Interviewer: The target is the antitoxin SocA-like Panacea domain-containing protein from Cyanophyceae.

Its sequence is: MSHQPNIKRISEVIALILRLMGGYIFAKTKLVKIVYLLDVIQARQGNKNFSTAIYKSYYYGPYSDDIDDAINLLTDFGYVEIGQESRFDGNTYYTFTLKDTPCFGELSQKEKNDISQDISQFRDIKLKQILEVVYSTKEYDNTQFGEEVKL

The starting minibinder is: NDDDDEDDFLFDEMLEEIIMELALKFASYEGEFDFDTPAHQNMAKSFIRKNFPSLSESQIADVVSAFKVYSKSAPFKHYRRIKLAEKALANQ

Predicted structure:
């Protein structure tokens, strides 16, 4: 609501998550939900606005335009390469390959360790299970449709 | 298949789309709505089989399970109230 997103910081968070998750293919849908859950976990520990991304509720849960902006920054600077694949129904989906790790200085070593610890629990979990957790968070469940999720 | 991650990846991209389609379908459903009931789950399964025929029964079960949790959330209930009110006004 009153804070401004820090796109460079969100970019560093995303790049680290991509690296920890395998570094070469990562569905945007899953990425958004993992960043959301990271922000929820950190906020519950007192680290509010950890990534600085702003989330709104929509048809399929929380989403953030700030994550799109961060992906664009990573792509524009060559840290991430976007690929396209055809889906079964002829539509496209996007893949992400980490080419290099940005160093904008936005994350401390402690924060990188916190991300690594938090993300380890999602490594072997299917998106379906991640979505069930996302929909069950009080932060999301306290939000009316179309409104900002308060972390 | 050499890489199960590729199949999971394609399904993951479809999963949110299917959740959105179910949300649109059931937000306007007139009458008592409780996705714990077999009748409503079967309606969702039939819709998914028709509109996303490439999905396995296990994948359809995953969609239904995720939507069950989503359908109980306050944002969906609020969205449903809005859509029902719009429908009632259009029927005047």
């Amino acid at each position: 609501m009153s804070h401004q997103p820090n796109i460079k910081r969100i970019s560093e968070v995303i790049a680290l998550i991509l690296r920890l998750m395998g570094g070469y293919i990562f569905a945007k849908t899953k990425l958004v939900k993992i960043v959301y859950l990271l922000d929820v976990i950190q906020a519950r520990q007192g680290n509010k606005n950890f990534s600085t991304a702003i989330y709104k509720s929509y048809y399929y849960g929380p989403y953030s335009d700030d994550i799109d902006d961060a992906i664009n920054l990573l792509t524009d600077f060559g840290y991430v390469e976007i690929g396209q694949e055809s889906r079964f129904d002829g539509n496209t989906y996007y893949t992400f390959t980490l080419k290099d790790t940005p160093c904008f200085g936005e994350l401390s070593q402690k924060e990188k360790n916190d991300i690594s610890q938090d993300i380890s629990q999602f490594r072997d979990i299917k998106l379906k299970q991640i979505l069930e957790v996302v929909y069950s968070t009080k932060e999301y469940d306290n939000t009316q449709f179309g409104e900002e999720v308060k972390l | 298949n050499d890489d199960d991650d590729e199949d999971d990846f394609l399904f993951d991209e479809m999963l949110e789309e299917i959740i959105m389609e179910l949300a649109l379908k059931f937000a306007s459903y007139e009458g008592e709505f409780d996705f714990d009931t077999p009748a409503h789950q079967n309606m969702a399964k039939s819709f998914i089989r028709k509109n996303f025929p490439s999905l396995s029964e296990s994948q359809i079960a995953d969609v239904v399970s995720a939507f069950k949790v989503y359908s109980k959330s306050a944002p969906f209930k609020h969205y449903r109230r809005i859509k029902l009110a719009e429908k009632a006004l259009a029927n005047q």

All structures and binding effects here are inferred by computation, not observed in experiments.

Quick question: does L15Y make the binder bind the target better?

Designer: No, it is predicted to bind far worse. The binder's Leu15, in helix 1, nestles against the target's Leu127, Lys128 and Leu131. Tyrosine may be too bulky there, but the mutant has no reliable modelled placement to confirm that. The starting design remains the running best.

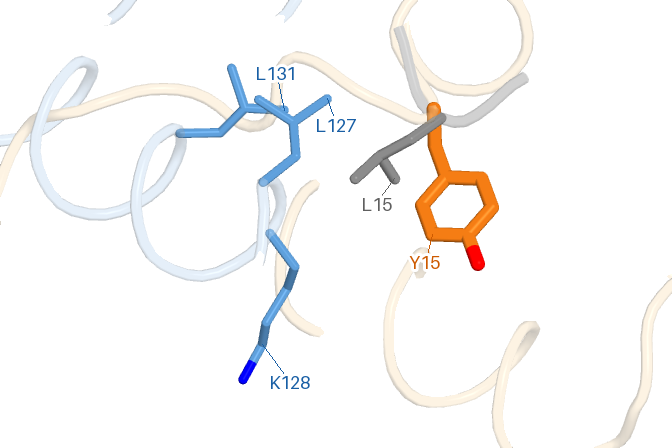
L15Y overlaid on the earlier design's pose, with the old side chain gray, the new one orange, and target Leu127, Lys128 and Leu131 blue. Here and below, any dashes link polar atoms that lie close in one sampled model; the text follows the consensus of the predictions, so the two can differ.

Interviewer: Tell me whether F9E with E13K leaves binding better or worse than the running best.

Designer: Worse, by prediction. These helix 1 positions still touch the target's Phe26 and Tyr93, respectively. Charged glutamate is probably a poorer partner than phenylalanine for an aromatic ring, though the charge reversal at binder position 13 could also matter.

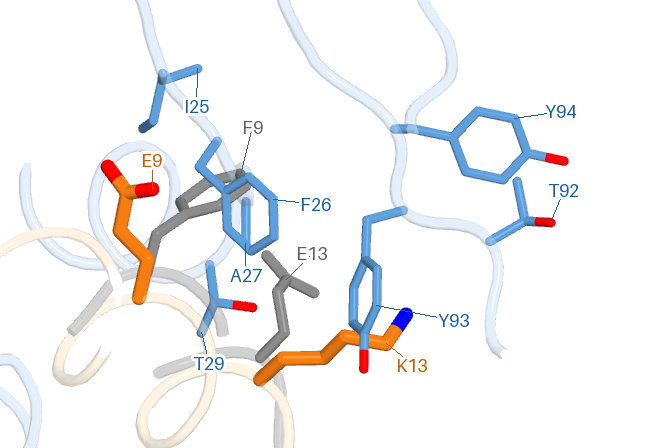
F9E and E13K, with target residues including Phe26 and Tyr93.

Interviewer: Any binding penalty from D5E?

Designer: None predicted, and no bonus either. This binder loop residue lengthens but keeps its charge, and neither version makes lasting contact with the target. The running best is unchanged.

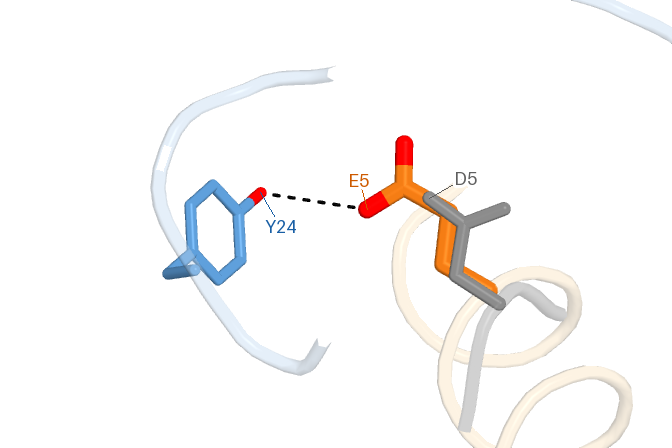
D5E, with target Tyr24.

Interviewer: Do E13Y, E16D and V69S together reduce affinity for the target?

Designer: Yes, predicted affinity drops sharply, and the mutant cannot be placed reliably. The binder's Glu16 normally forms a salt bridge with target Lys33, which shorter aspartate may struggle to reach. Serine may also weaken the packing of binder Val69 against target Glu132 and Tyr135, while E13Y adds bulk beside target Tyr93. Any of these could contribute.

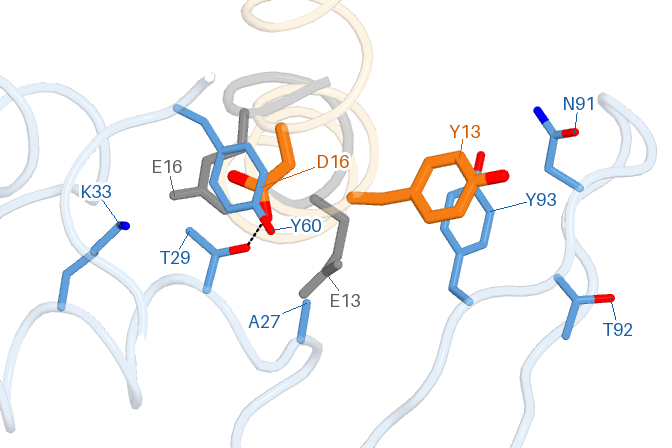
E13Y and E16D, with target residues including Thr29, Lys33, Tyr60 and Tyr93.

Interviewer: How does the mutant with E6L and A74T fare against the running best?

Designer: It fares better in the predictions, so both substitutions carry forward. In helix 4, binder Thr74 keeps alanine's backbone hydrogen bond to target Asp141 and adds bonds to that residue's backbone and side chain, plausibly through its hydroxyl. Binder position 6, previously free, now grazes target Tyr93, and binder Leu10 gains contact with target Arg87. The hydrogen bonds are an attractive explanation, but neither substitution is tested alone.

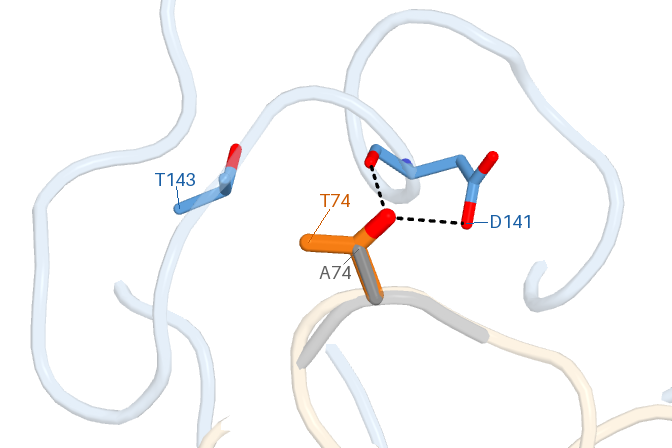
A74T, with target Asp141 and Thr143.

Interviewer: Does V69L with S73K make it bind better?

Designer: No, computed binding is far worse, with no trustworthy arrangement of the complex. Binder Val69 lies against target Glu132 and Tyr135, while binder Ser73 skims target Tyr135, Tyr140 and Asp141. Both replacements are larger, so crowding is one possibility.

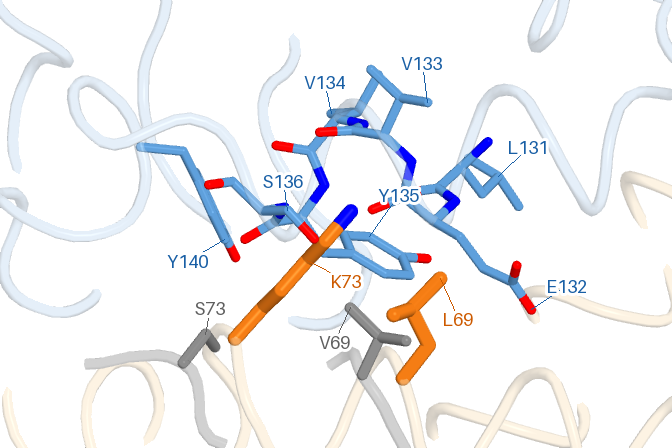
V69L and S73K overlaid on the earlier design's pose, with target residues including Glu132, Tyr135 and Tyr140.

Interviewer: Tell me whether E13F with M20F leaves binding better or worse.

Designer: Worse, as modelled. Binder Phe13 keeps the contact with target Tyr93 and also reaches target Phe26, Ala27 and Tyr94. Binder Phe20 meets target Tyr59 and Tyr60, as methionine does. The contacts don't explain the decline, but touching more of the target evidently guarantees nothing.

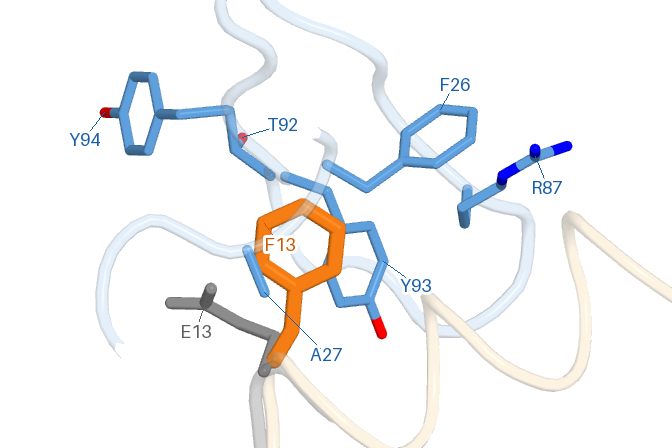
E13F, with target residues including Phe26, Ala27, Tyr93 and Tyr94.

Interviewer: Any binding penalty from D5E, L10E and A66V?

Designer: None; it's a predicted bonus, and this becomes the running best. In helix 3, binder Val66 trades alanine's backbone hydrogen bond to target Glu132 for packing against target Lys128, Leu131, Glu132 and Tyr135. Its branched, nonpolar side chain may fill space that alanine leaves empty, though its effect isn't isolated. Binder Glu10 keeps target Tyr93 but loses Arg87, binder Ser73 settles against target Tyr140, and binder Glu5 has no stable partner.

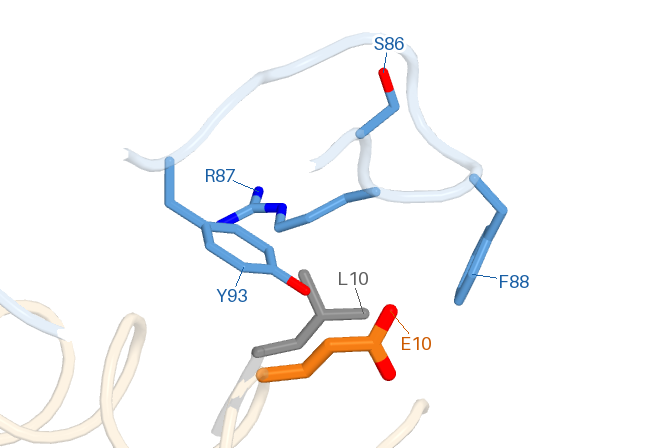
L10E, with target Ser86, Arg87, Phe88 and Tyr93.

Interviewer: Do L6A, V66M and Y79L reduce affinity?

Designer: Yes, they are expected to reduce it. Binder position 66 loses target Tyr135, position 6 loses a glancing touch on target Phe88, and binder Leu15 loses target Lys128. Binder position 79 still meets target Tyr59 and Phe145. Long, flexible methionine may fit less snugly than valine, but this mutant can't apportion the blame.

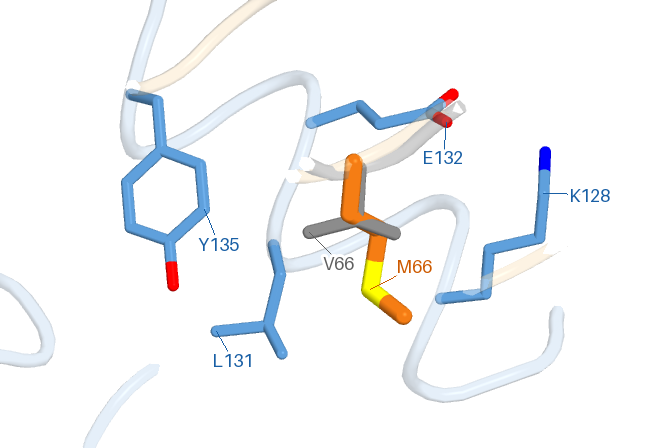
V66M, with target Lys128, Leu131, Glu132 and Tyr135.

Interviewer: Briefly, how does D8E with L15P fare against the running best?

Designer: It fares far worse in the predictions. Binder position 8 loses its salt bridge to target Lys126, and position 15 loses target Leu127, Lys128 and Leu131. Binder Asp12, Glu13 and Val66 also shed contacts, although binder Ser54 picks up target Asp89. Proline lacks the backbone hydrogen that helices rely on, so it may distort helix 1.

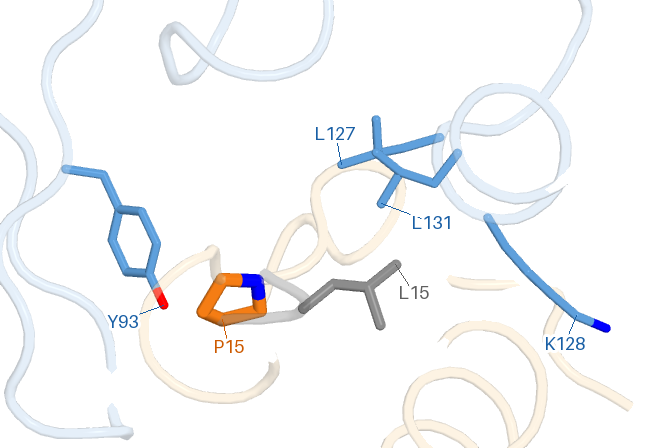
L15P, with target Tyr93, Leu127, Lys128 and Leu131.

Interviewer: Do F9H, E16R and E17S make it bind better?

Designer: No, predicted binding is much worse. Binder Arg16 keeps target Tyr60 but loses glutamate's salt bridge to target Lys33 and hydrogen bond to target Thr29. Binder His9 keeps target Phe26 and adds Tyr93, while binder position 17 stops brushing target Arg87. New salt bridges from binder Asp7 and Glu10 to that arginine apparently cannot compensate.

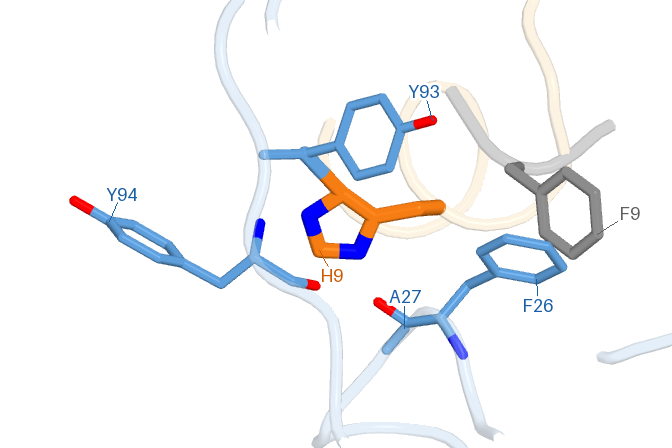
F9H, with target Phe26, Ala27, Tyr93 and Tyr94.

Interviewer: Tell me whether E16R alone leaves binding better or worse.

Designer: Far worse, by prediction, so this substitution suffices for a large loss. The links to target Lys33 and Thr29 vanish again, and binder Ser73 slips from target Tyr140. Arginine brings a positive charge near the positive lysine, probably replacing attraction with repulsion.

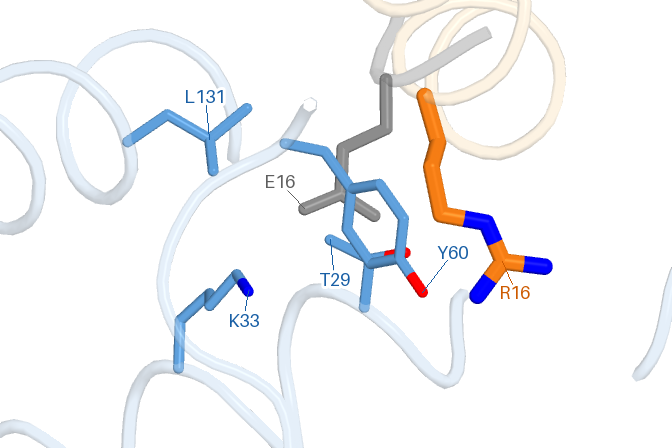
E16R, with target Thr29, Lys33, Tyr60 and Leu131.

Interviewer: Any binding penalty from L6I with P75L?

Designer: Yes, a large computed penalty. Binder position 75 keeps target Tyr140 but swaps Ser57 for Phe145, and binder position 6 no longer grazes target Phe88. Binder Thr74 and His78 lose their hydrogen bonds to the target backbone, and binder Ser73 loses target Tyr140. Proline's rigidity near the start of helix 4 may hold these neighbours in place.

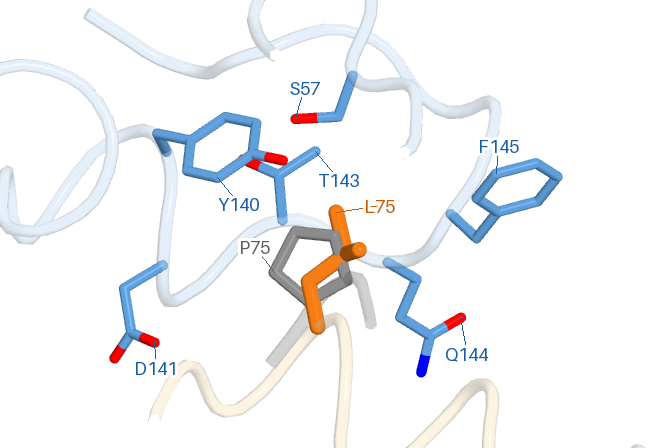
P75L, with target residues including Ser57, Tyr140, Asp141 and Phe145.

Interviewer: Does Y79L alone reduce affinity?

Designer: No, it raises predicted affinity, giving a new running best. Binder Leu79 rests against target Tyr59 and Phe145 just as tyrosine does, so the contacts don't explain the gain. A smaller nonpolar group may simply fit more easily. This suggests that the earlier decline with L6A and V66M involves one or both of those partners.

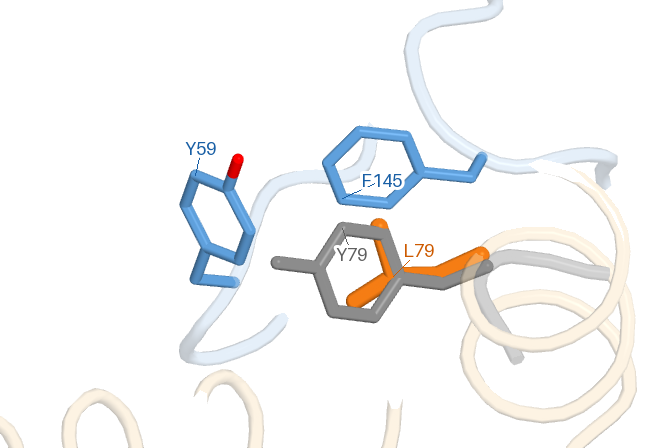
Y79L, with target Tyr59 and Phe145.

Interviewer: How does the mutant with D4R, E10W and H78R fare against the running best?

Designer: It fares far worse, as modelled. In the running best, binder Glu10 and His78 hydrogen-bond to the target backbone at Phe88 and Phe145, respectively. Both bonds disappear, though binder Trp10 touches target Arg87 and Tyr93, and binder Arg78 still bonds to target Gln144. Binder position 4 also leaves target Phe88. These losses probably outweigh the packing gained elsewhere.

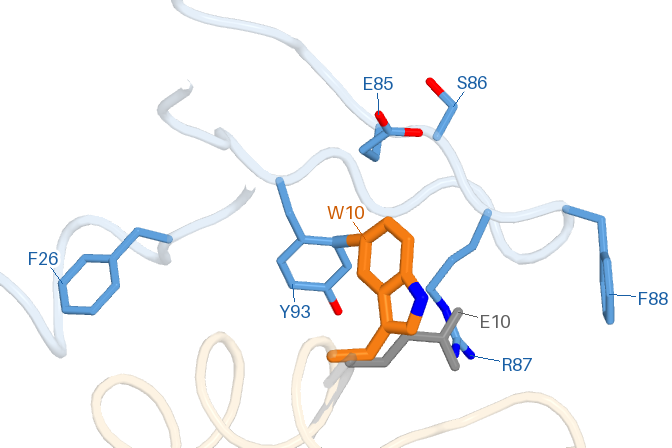
E10W, with target residues including Arg87, Phe88 and Tyr93.

Interviewer: Do E10A, D62S and K83N make it bind better?

Designer: No, it is predicted to bind worse. Binder Ala10 keeps target Tyr93 but loses target Arg87 and the bond to Phe88, and binder Met14 also loses that arginine. Binder Ser62 still touches target Lys128, without aspartate's complementary charge, while binder position 83 stops grazing target Tyr59. Weaker polar interactions are a plausible cause.

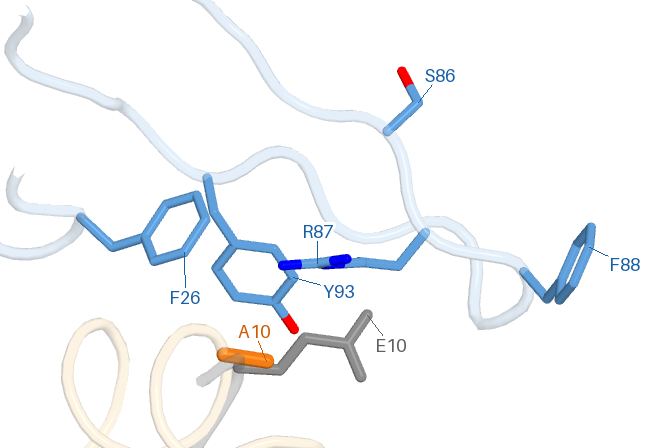
E10A, with target residues including Arg87, Phe88 and Tyr93.

Interviewer: Which design is best overall?

Designer: The one carrying D5E, E6L, L10E, A66V, A74T and Y79L. It is predicted to bind far better than the start, with a confidently modelled interface.

Its sequence is: NDDDELDDFEFDEMLEEIIMELALKFASYEGEFDFDTPAHQNMAKSFIRKNFPSLSESQIADVVSVFKVYSKSTPFKHLRRIKLAEKALANQ

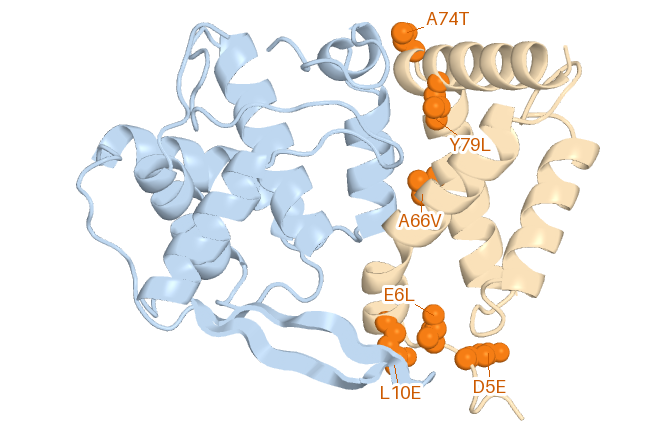
The whole final complex, with the target pale blue, the binder pale orange, and side chains that differ from the start as orange spheres.

Interviewer: What does this target want from a binder?

Designer: In binder helix 1, the predictions most clearly favor Glu16, an acid that reaches target Lys33 and Thr29, and aliphatic Leu15 against target Leu127, Lys128 and Leu131. Combined substitutions also suggest keeping aromatic Phe9 beside target Phe26, and Glu10 near target Arg87 and Phe88.

In binder helix 3, they favor compact valines at 66 and 69 against target Glu132 and Tyr135. In helix 4, they favor Thr74 hydrogen-bonding to target Asp141, rigid Pro75, His78 bonding to target Gln144 and Phe145, and nonpolar Leu79 against target Tyr59 and Phe145. Among these, only the leucine's benefit is isolated.

The predictions argue against tyrosine at binder position 15 and arginine at 16. More tentatively, they discourage proline within helix 1, larger side chains at 66, 69 and 73, and giving up hydrogen bonds to the target's backbone.